Target, dATP/dGTP diphosphohydrolase N-terminal domain-containing protein: MSLVFAGSYSEITPDQYATPEASLEGRKVGKLPMNLVVEGFPRLKRELARMMQWAAEVKGYLPHDWKKMTVEQFKEAQHRHESKRLLDGPLDDESNLMHLVHEAFNAMAAAEVALTEEAGPR

Starting nanobody, numbered sequentially: QLQLVESGGGLVQAGGSMRLSCAASGSISNDLMGWHRQAPGKQRELVAAIFLDSTNYDDSVKGRFTISRDNTKNTVYLQMNSLKVEDTAVYYCARNEGGFPSGKRYWGQGTQVTVSS

This is the structural model for those sequences.
Amino acid sequence: MSLVFAGSYSEITPDQYATPEASLEGRKVGKLPMNLVVEGFPRLKRELARMMQWAAEVKGYLPHDWKKMTVEQFKEAQHRHESKRLLDGPLDDESNLMHLVHEAFNAMAAAEVALTEEAGPR
Amino acid sequence: QLQLVESGGGLVQAGGSMRLSCAASGSISNDLMGWHRQAPGKQRELVAAIFLDSTNYDDSVKGRFTISRDNTKNTVYLQMNSLKVEDTAVYYCARNEGGFPSGKRYWGQGTQVTVSS
Repeated sequence: MSLVFAGSYSEITPDQYATPEASLEGRKVGKLPMNLVVEGFPRLKRELARMMQWAAEVKGYLPHDWKKMTVEQFKEAQHRHESKRLLDGPLDDESNLMHLVHEAFNAMAAAEVALTEEAGPR
Repeated sequence: QLQLVESGGGLVQAGGSMRLSCAASGSISNDLMGWHRQAPGKQRELVAAIFLDSTNYDDSVKGRFTISRDNTKNTVYLQMNSLKVEDTAVYYCARNEGGFPSGKRYWGQGTQVTVSS
């Protein structure tokens, strides 16, 4: 997959993210610039893949195991990696991946789980 | 070194209830605990998880299953209500020491739950 930016960030203005109106059922209003997200983090995505491989092969986790874990545990893990990075240096001793990669995963996982919970019954 | 022993499985009729227990040999108060299940021919899947006061559930069991724990007994429970034939599986207790994925994962040996129609 080629790495392509959808032009400069300045080419996307707030007016391009128009909120759907109640009377606009069925219309596509304010297309989200998905390619900026999908293509924007090639190095991080590779490191996240290494972390997922390590989780499965070394730590015994199942594919997508994390998706039904809790927001609180991800935030706790994120804080723990931040502390280790500040105290001990940039690389996690067990995974040999950057603590920043672990922090990013945990932040993303927390957000994904929280968004999934909001989509369900209130 | 931490051991997890499940109990409480067995045969139950559809619509019935069952409570599983997972006794840990050491403290679980700061760990992510969970119940997974594996039906014949299927992959093991996370059913419910608990960390501190937070819980989460697979959509297929929400409203029917409740995970809880008693830190003074180092025990995690899964209350299963309104059981369906598709809930038939081996249920495994899982412990994640200190969180995913950095925490070491421990598994129990599993307990069979069979739901008959």

All structures and outcomes here were computed rather than measured, so every statement about binding is a prediction.

The N96->D/G99->D/F100->L mutant was predicted to be neutral, leaving the starting design as the incumbent. Binder D96 and D99 formed salt bridges with target K59 and R80, respectively. L100 kept the phenylalanine's contacts with target Y61, W66 and M69 but lost M52, A55 and F105, and the pose shifted. The new charge pairs may have offset the lost packing.

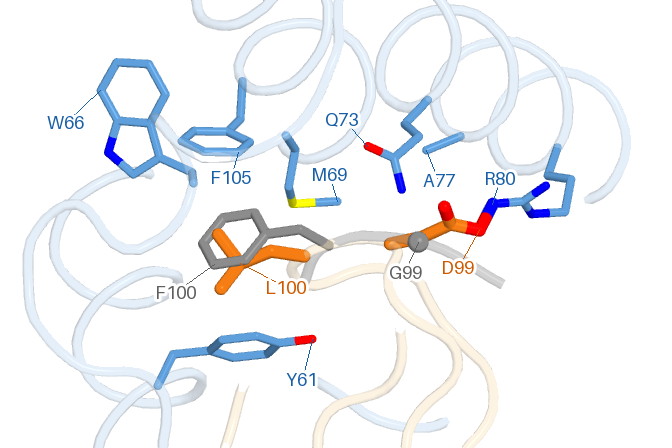
F100->L and G99->D, with old side chains in gray, new ones in orange, and target residues including Y61, W66 and R80 in blue. Each close-up shows one of several predicted models, with close polar atoms joined by dashes; some don't hold up in repeat predictions, and the text doesn't count them.

L52->N/S102->T was expected to enhance affinity and became the incumbent. Where leucine had only packed against target E72, N52 added a hydrogen bond, suiting the carboxylate. T102 exchanged serine's hydrogen bond to target H81 for packing against H81 and W54. Either substitution could have supplied the gain.

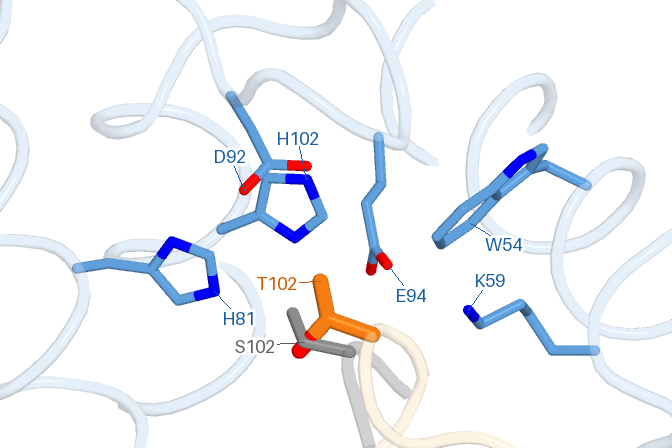
S102->T with target W54, K59 and H81.

R105->L was predicted to be beneficial and was carried forward. Leucine stayed against target Y61 while giving up arginine's contact with G60 and salt bridge to D65. That charge pair was evidently dispensable, although contacts also rearranged elsewhere and the source of the gain was unclear.

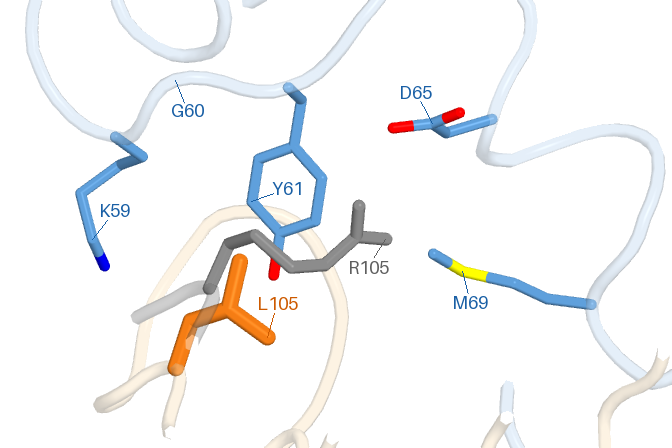
R105->L with target G60, Y61 and D65.

L32->P/P101->L was predicted to be severely damaging and yielded no reliable pose. In the incumbent, L32 lay against target M69 and Q73, and P101 against a patch including target M51, W54 and A55. Adding proline to CDR1 or removing it from CDR3 may have altered loop shape.

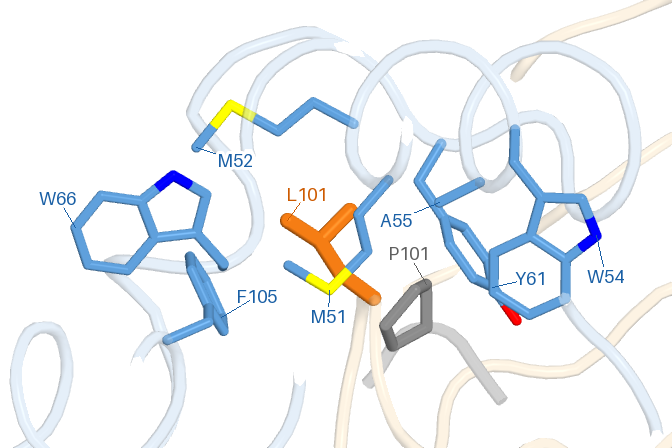
P101->L with target M51, W54, A55 and Y61.

N96->F/F100->Y/T102->D was predicted to be advantageous, and all three substitutions were kept. F96 replaced a hydrogen bond to target Y61 with packing against Y61 and M69, while Y100 retained most of phenylalanine's contacts. D102 lost threonine's contact with target W54 but gained a salt bridge to R80 and a hydrogen bond to H81. Both nonpolar burial and charge pairing plausibly contributed.

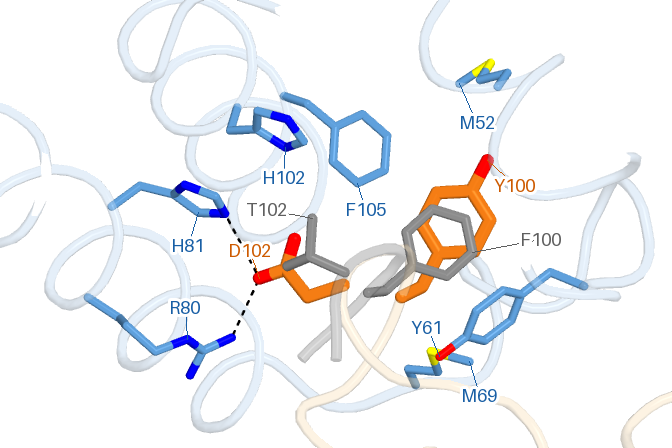
F100->Y and T102->D with target Y61, R80, H81 and F105.

D58->K/G99->R was expected to reduce affinity sharply. Reversing the charge at binder position 58 removed a salt bridge to target K68. R99 reached target M69 and Q73 but lost glycine's backbone hydrogen bond to Y61, and the pose moved. Charge repulsion, added bulk or both could have been responsible.

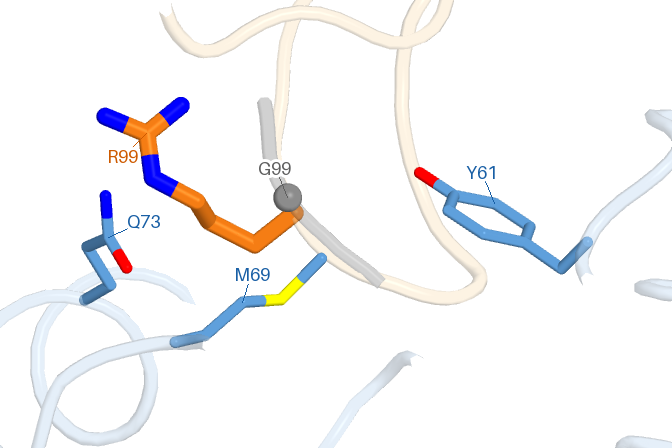
G99->R with target Y61, M69 and Q73.

G98->H was predicted to be tolerated, with no clear gain, so glycine stayed. Histidine preserved the backbone hydrogen bond to target R80 and added packing against that residue. An interaction made through the main chain probably left some freedom in the side chain.

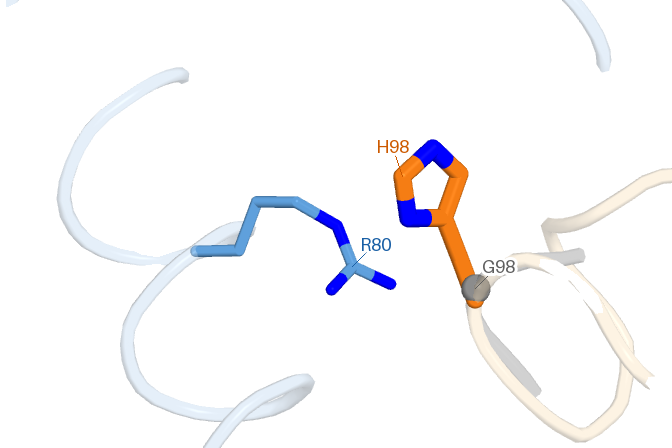
G98->H with target R80.

For F96->E/Y100->F, the prediction was strongly deleterious. E96 formed a salt bridge with target K59 and a hydrogen bond to Y61 but lost M69, and the pose shifted. F100 kept tyrosine's packing partners and added target M52. This made the charge at 96 the likelier cause, though it was not isolated, and aspartate there had been tolerated in another combination.

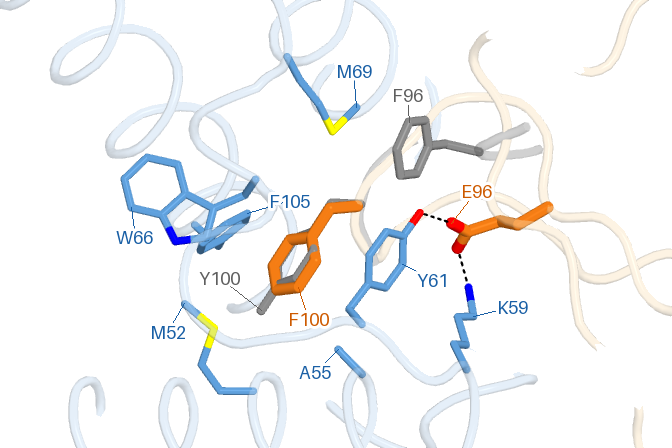
F96->E and Y100->F with target K59, Y61 and M69.

G103->I was predicted to be highly damaging. The backbone hydrogen bond to target Y61 survived and new contacts appeared elsewhere, so the contacts did not explain the result. A branched side chain may have strained a loop conformation that glycine adopted easily.

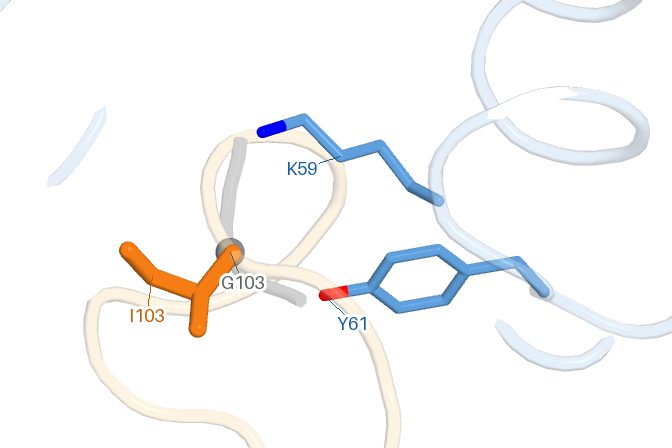
G103->I with target K59 and Y61.

P101->M was expected to enhance affinity and joined the incumbent. Methionine kept proline's contacts with target M51, W54 and A55, extended to Y61 and F105, and made a backbone hydrogen bond to K59. Its long, flexible side chain probably filled this hydrophobic patch more fully. Neighboring binder Y100 also gained a hydrogen bond to the backbone of target L62.

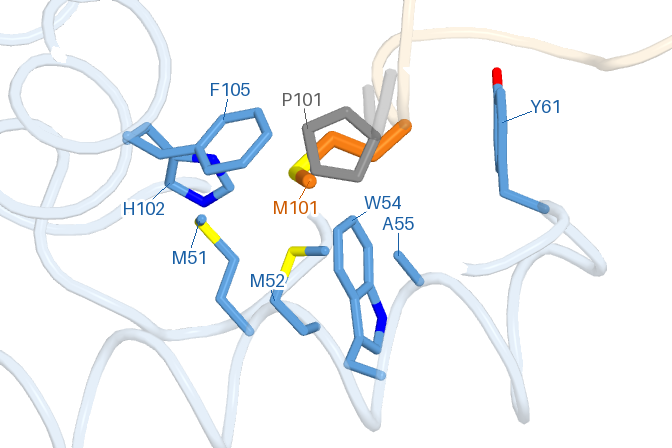
P101->M with target M51, W54, Y61 and F105.

A large loss of affinity was predicted for F51->W/N56->Y/Y57->W, which could not be placed confidently on the target. Binder F51 had rested against target E72, Q73 and E76, and N56 had hydrogen-bonded to the backbone of target M69, while binder Y57 only grazed target K68. Three larger side chains may have overcrowded this face of CDR2.

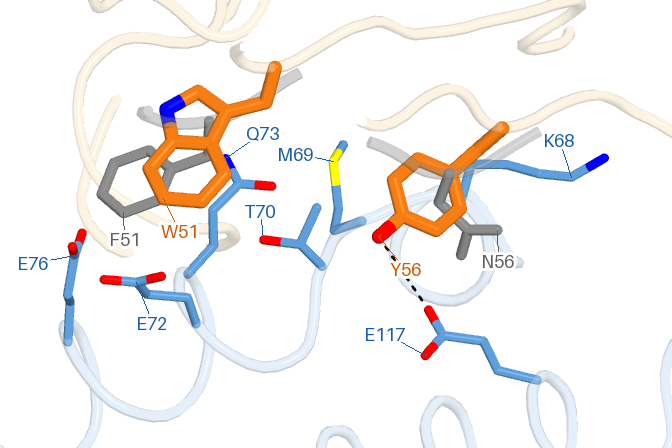
F51->W and N56->Y with target K68, M69, E72 and Q73.

The S54->T/Y57->I/Y100->N mutant was predicted to be strongly deleterious. T54 preserved serine's contacts with target T70 and E72, and position 57 had little contact to lose. N100, however, gave up tyrosine's packing against target M52, Y61, W66, M69 and F105 and lay against A77 instead. Vacating that hydrophobic pocket was the most plausible cause.

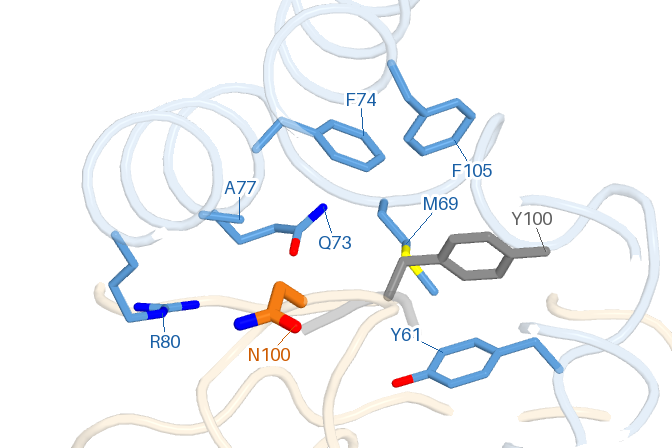
Y100->N with target Y61, M69, A77 and F105.

D102->S was expected to reduce affinity greatly. Serine hydrogen-bonded to target R80 but lost aspartate's salt bridge to it, along with the contacts to H81 and Y61. Although the starting design also had serine here, this single substitution suggested that the incumbent relied on the carboxylate.

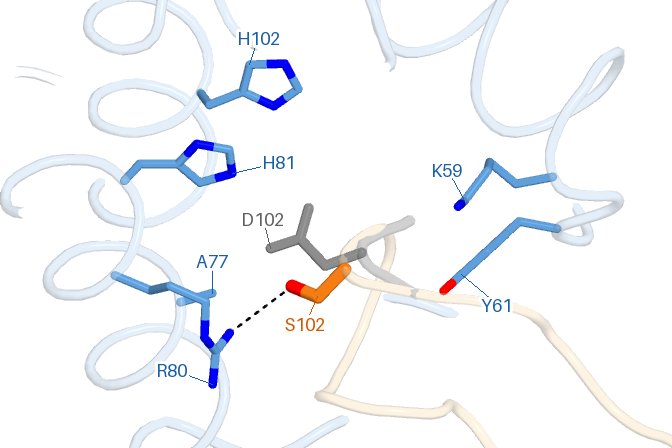
D102->S with target Y61, R80 and H81.

D58->Y/F96->Y/G103->W was predicted to be severely damaging, and no dependable pose emerged. It removed the acid paired with target K68, added a hydroxyl to the ring against target Y61 and M69, and replaced a glycine whose backbone bonded to target K59 and Y61. Given the isoleucine result, bulk at 103 might alone have sufficed.

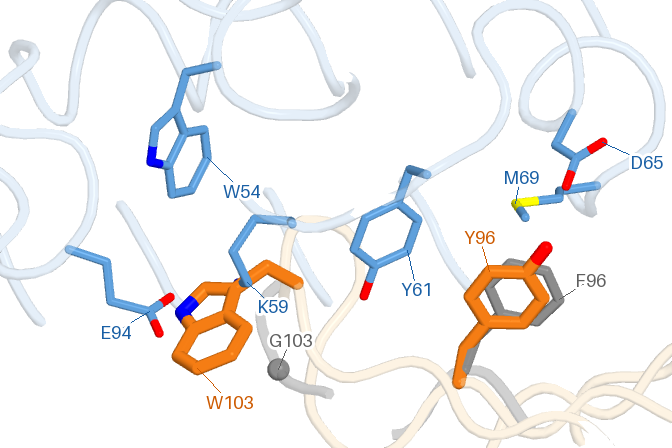
G103->W and F96->Y laid onto the earlier design's pose, with target K59, Y61 and M69.

With D58->S/D102->M, affinity was expected to fall steeply, and the binding mode was again uncertain. The two aspartates had formed salt bridges with target K68 and R80, respectively, which neither replacement could supply. The outcome fitted a need for acid at 102 but left the share of position 58 unresolved.

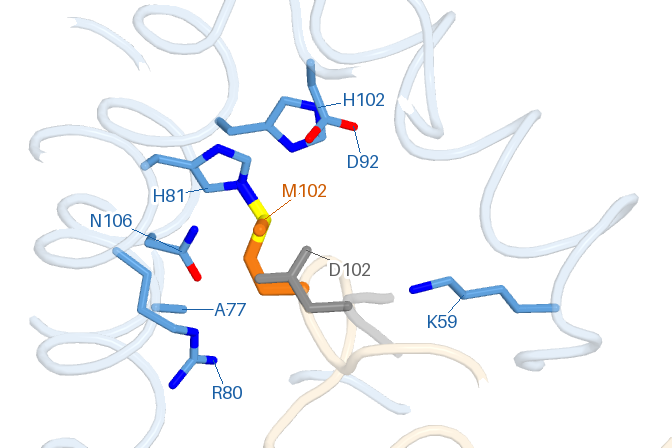
D102->M with target K59, R80 and H81.

G99->L/Y100->L was predicted to be highly deleterious. L99 lost glycine's backbone hydrogen bond to target Y61, and L100 kept only Y61 among tyrosine's partners. Binder M101 also came away from target M51 and W54, suggesting that the disturbance spread along CDR3. Leucine at 100 had appeared in a neutral mutant earlier, so its cost probably depended on the surrounding loop.

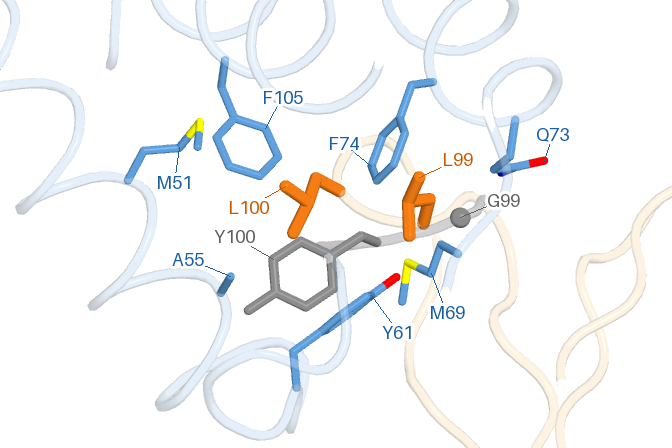
G99->L and Y100->L, with the old binder laid onto the new pose, beside target Y61, M69 and F105.

The best design carried L52->N/N96->F/F100->Y/P101->M/S102->D/R105->L and was expected to have much higher affinity than the starting nanobody.

Its sequence: QLQLVESGGGLVQAGGSMRLSCAASGSISNDLMGWHRQAPGKQRELVAAIFNDSTNYDDSVKGRFTISRDNTKNTVYLQMNSLKVEDTAVYYCARFEGGYMDGKLYWGQGTQVTVSS

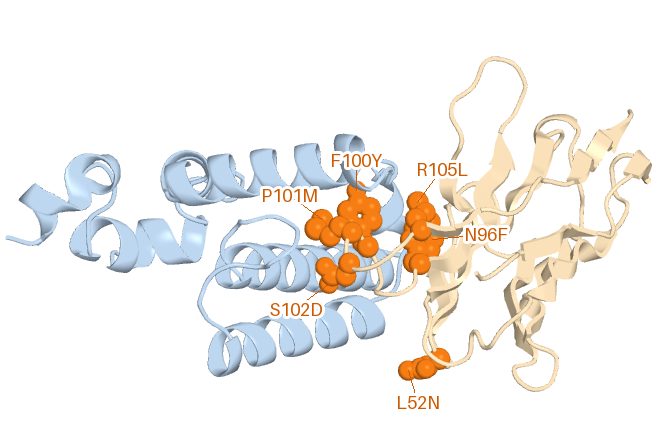
The final complex, with the target in pale blue, the binder in pale orange and side chains that differ from the start as orange spheres.

The predictions favored a CDR3 that surrounded target Y61 with hydrophobic side chains: phenylalanine at 96, an aromatic ring at 100 reaching target W66, M69 and F105, methionine at 101 against target M51 and W54, and leucine at 105. They also favored aspartate at 102, facing target R80 and H81, and glycine at 103. Single substitutions supported the choices at 101, 102, 103 and 105, whereas those at 96 and 100 rested on combined mutants.

In CDR2, the preferred design offered small polar side chains at 52 and 54 to target E72, phenylalanine at 51 to target Q73 and E76, asparagine at 56 to the backbone of target M69, and an acid at 58 to target K68. Binder position 98 appeared to have room for variation. The predictions argued against removing the charge at 102 or adding bulk at 103. Less directly, they discouraged shrinking Y100, placing large residues at 99, replacing D58, putting proline at 32 or enlarging several CDR2 side chains at once.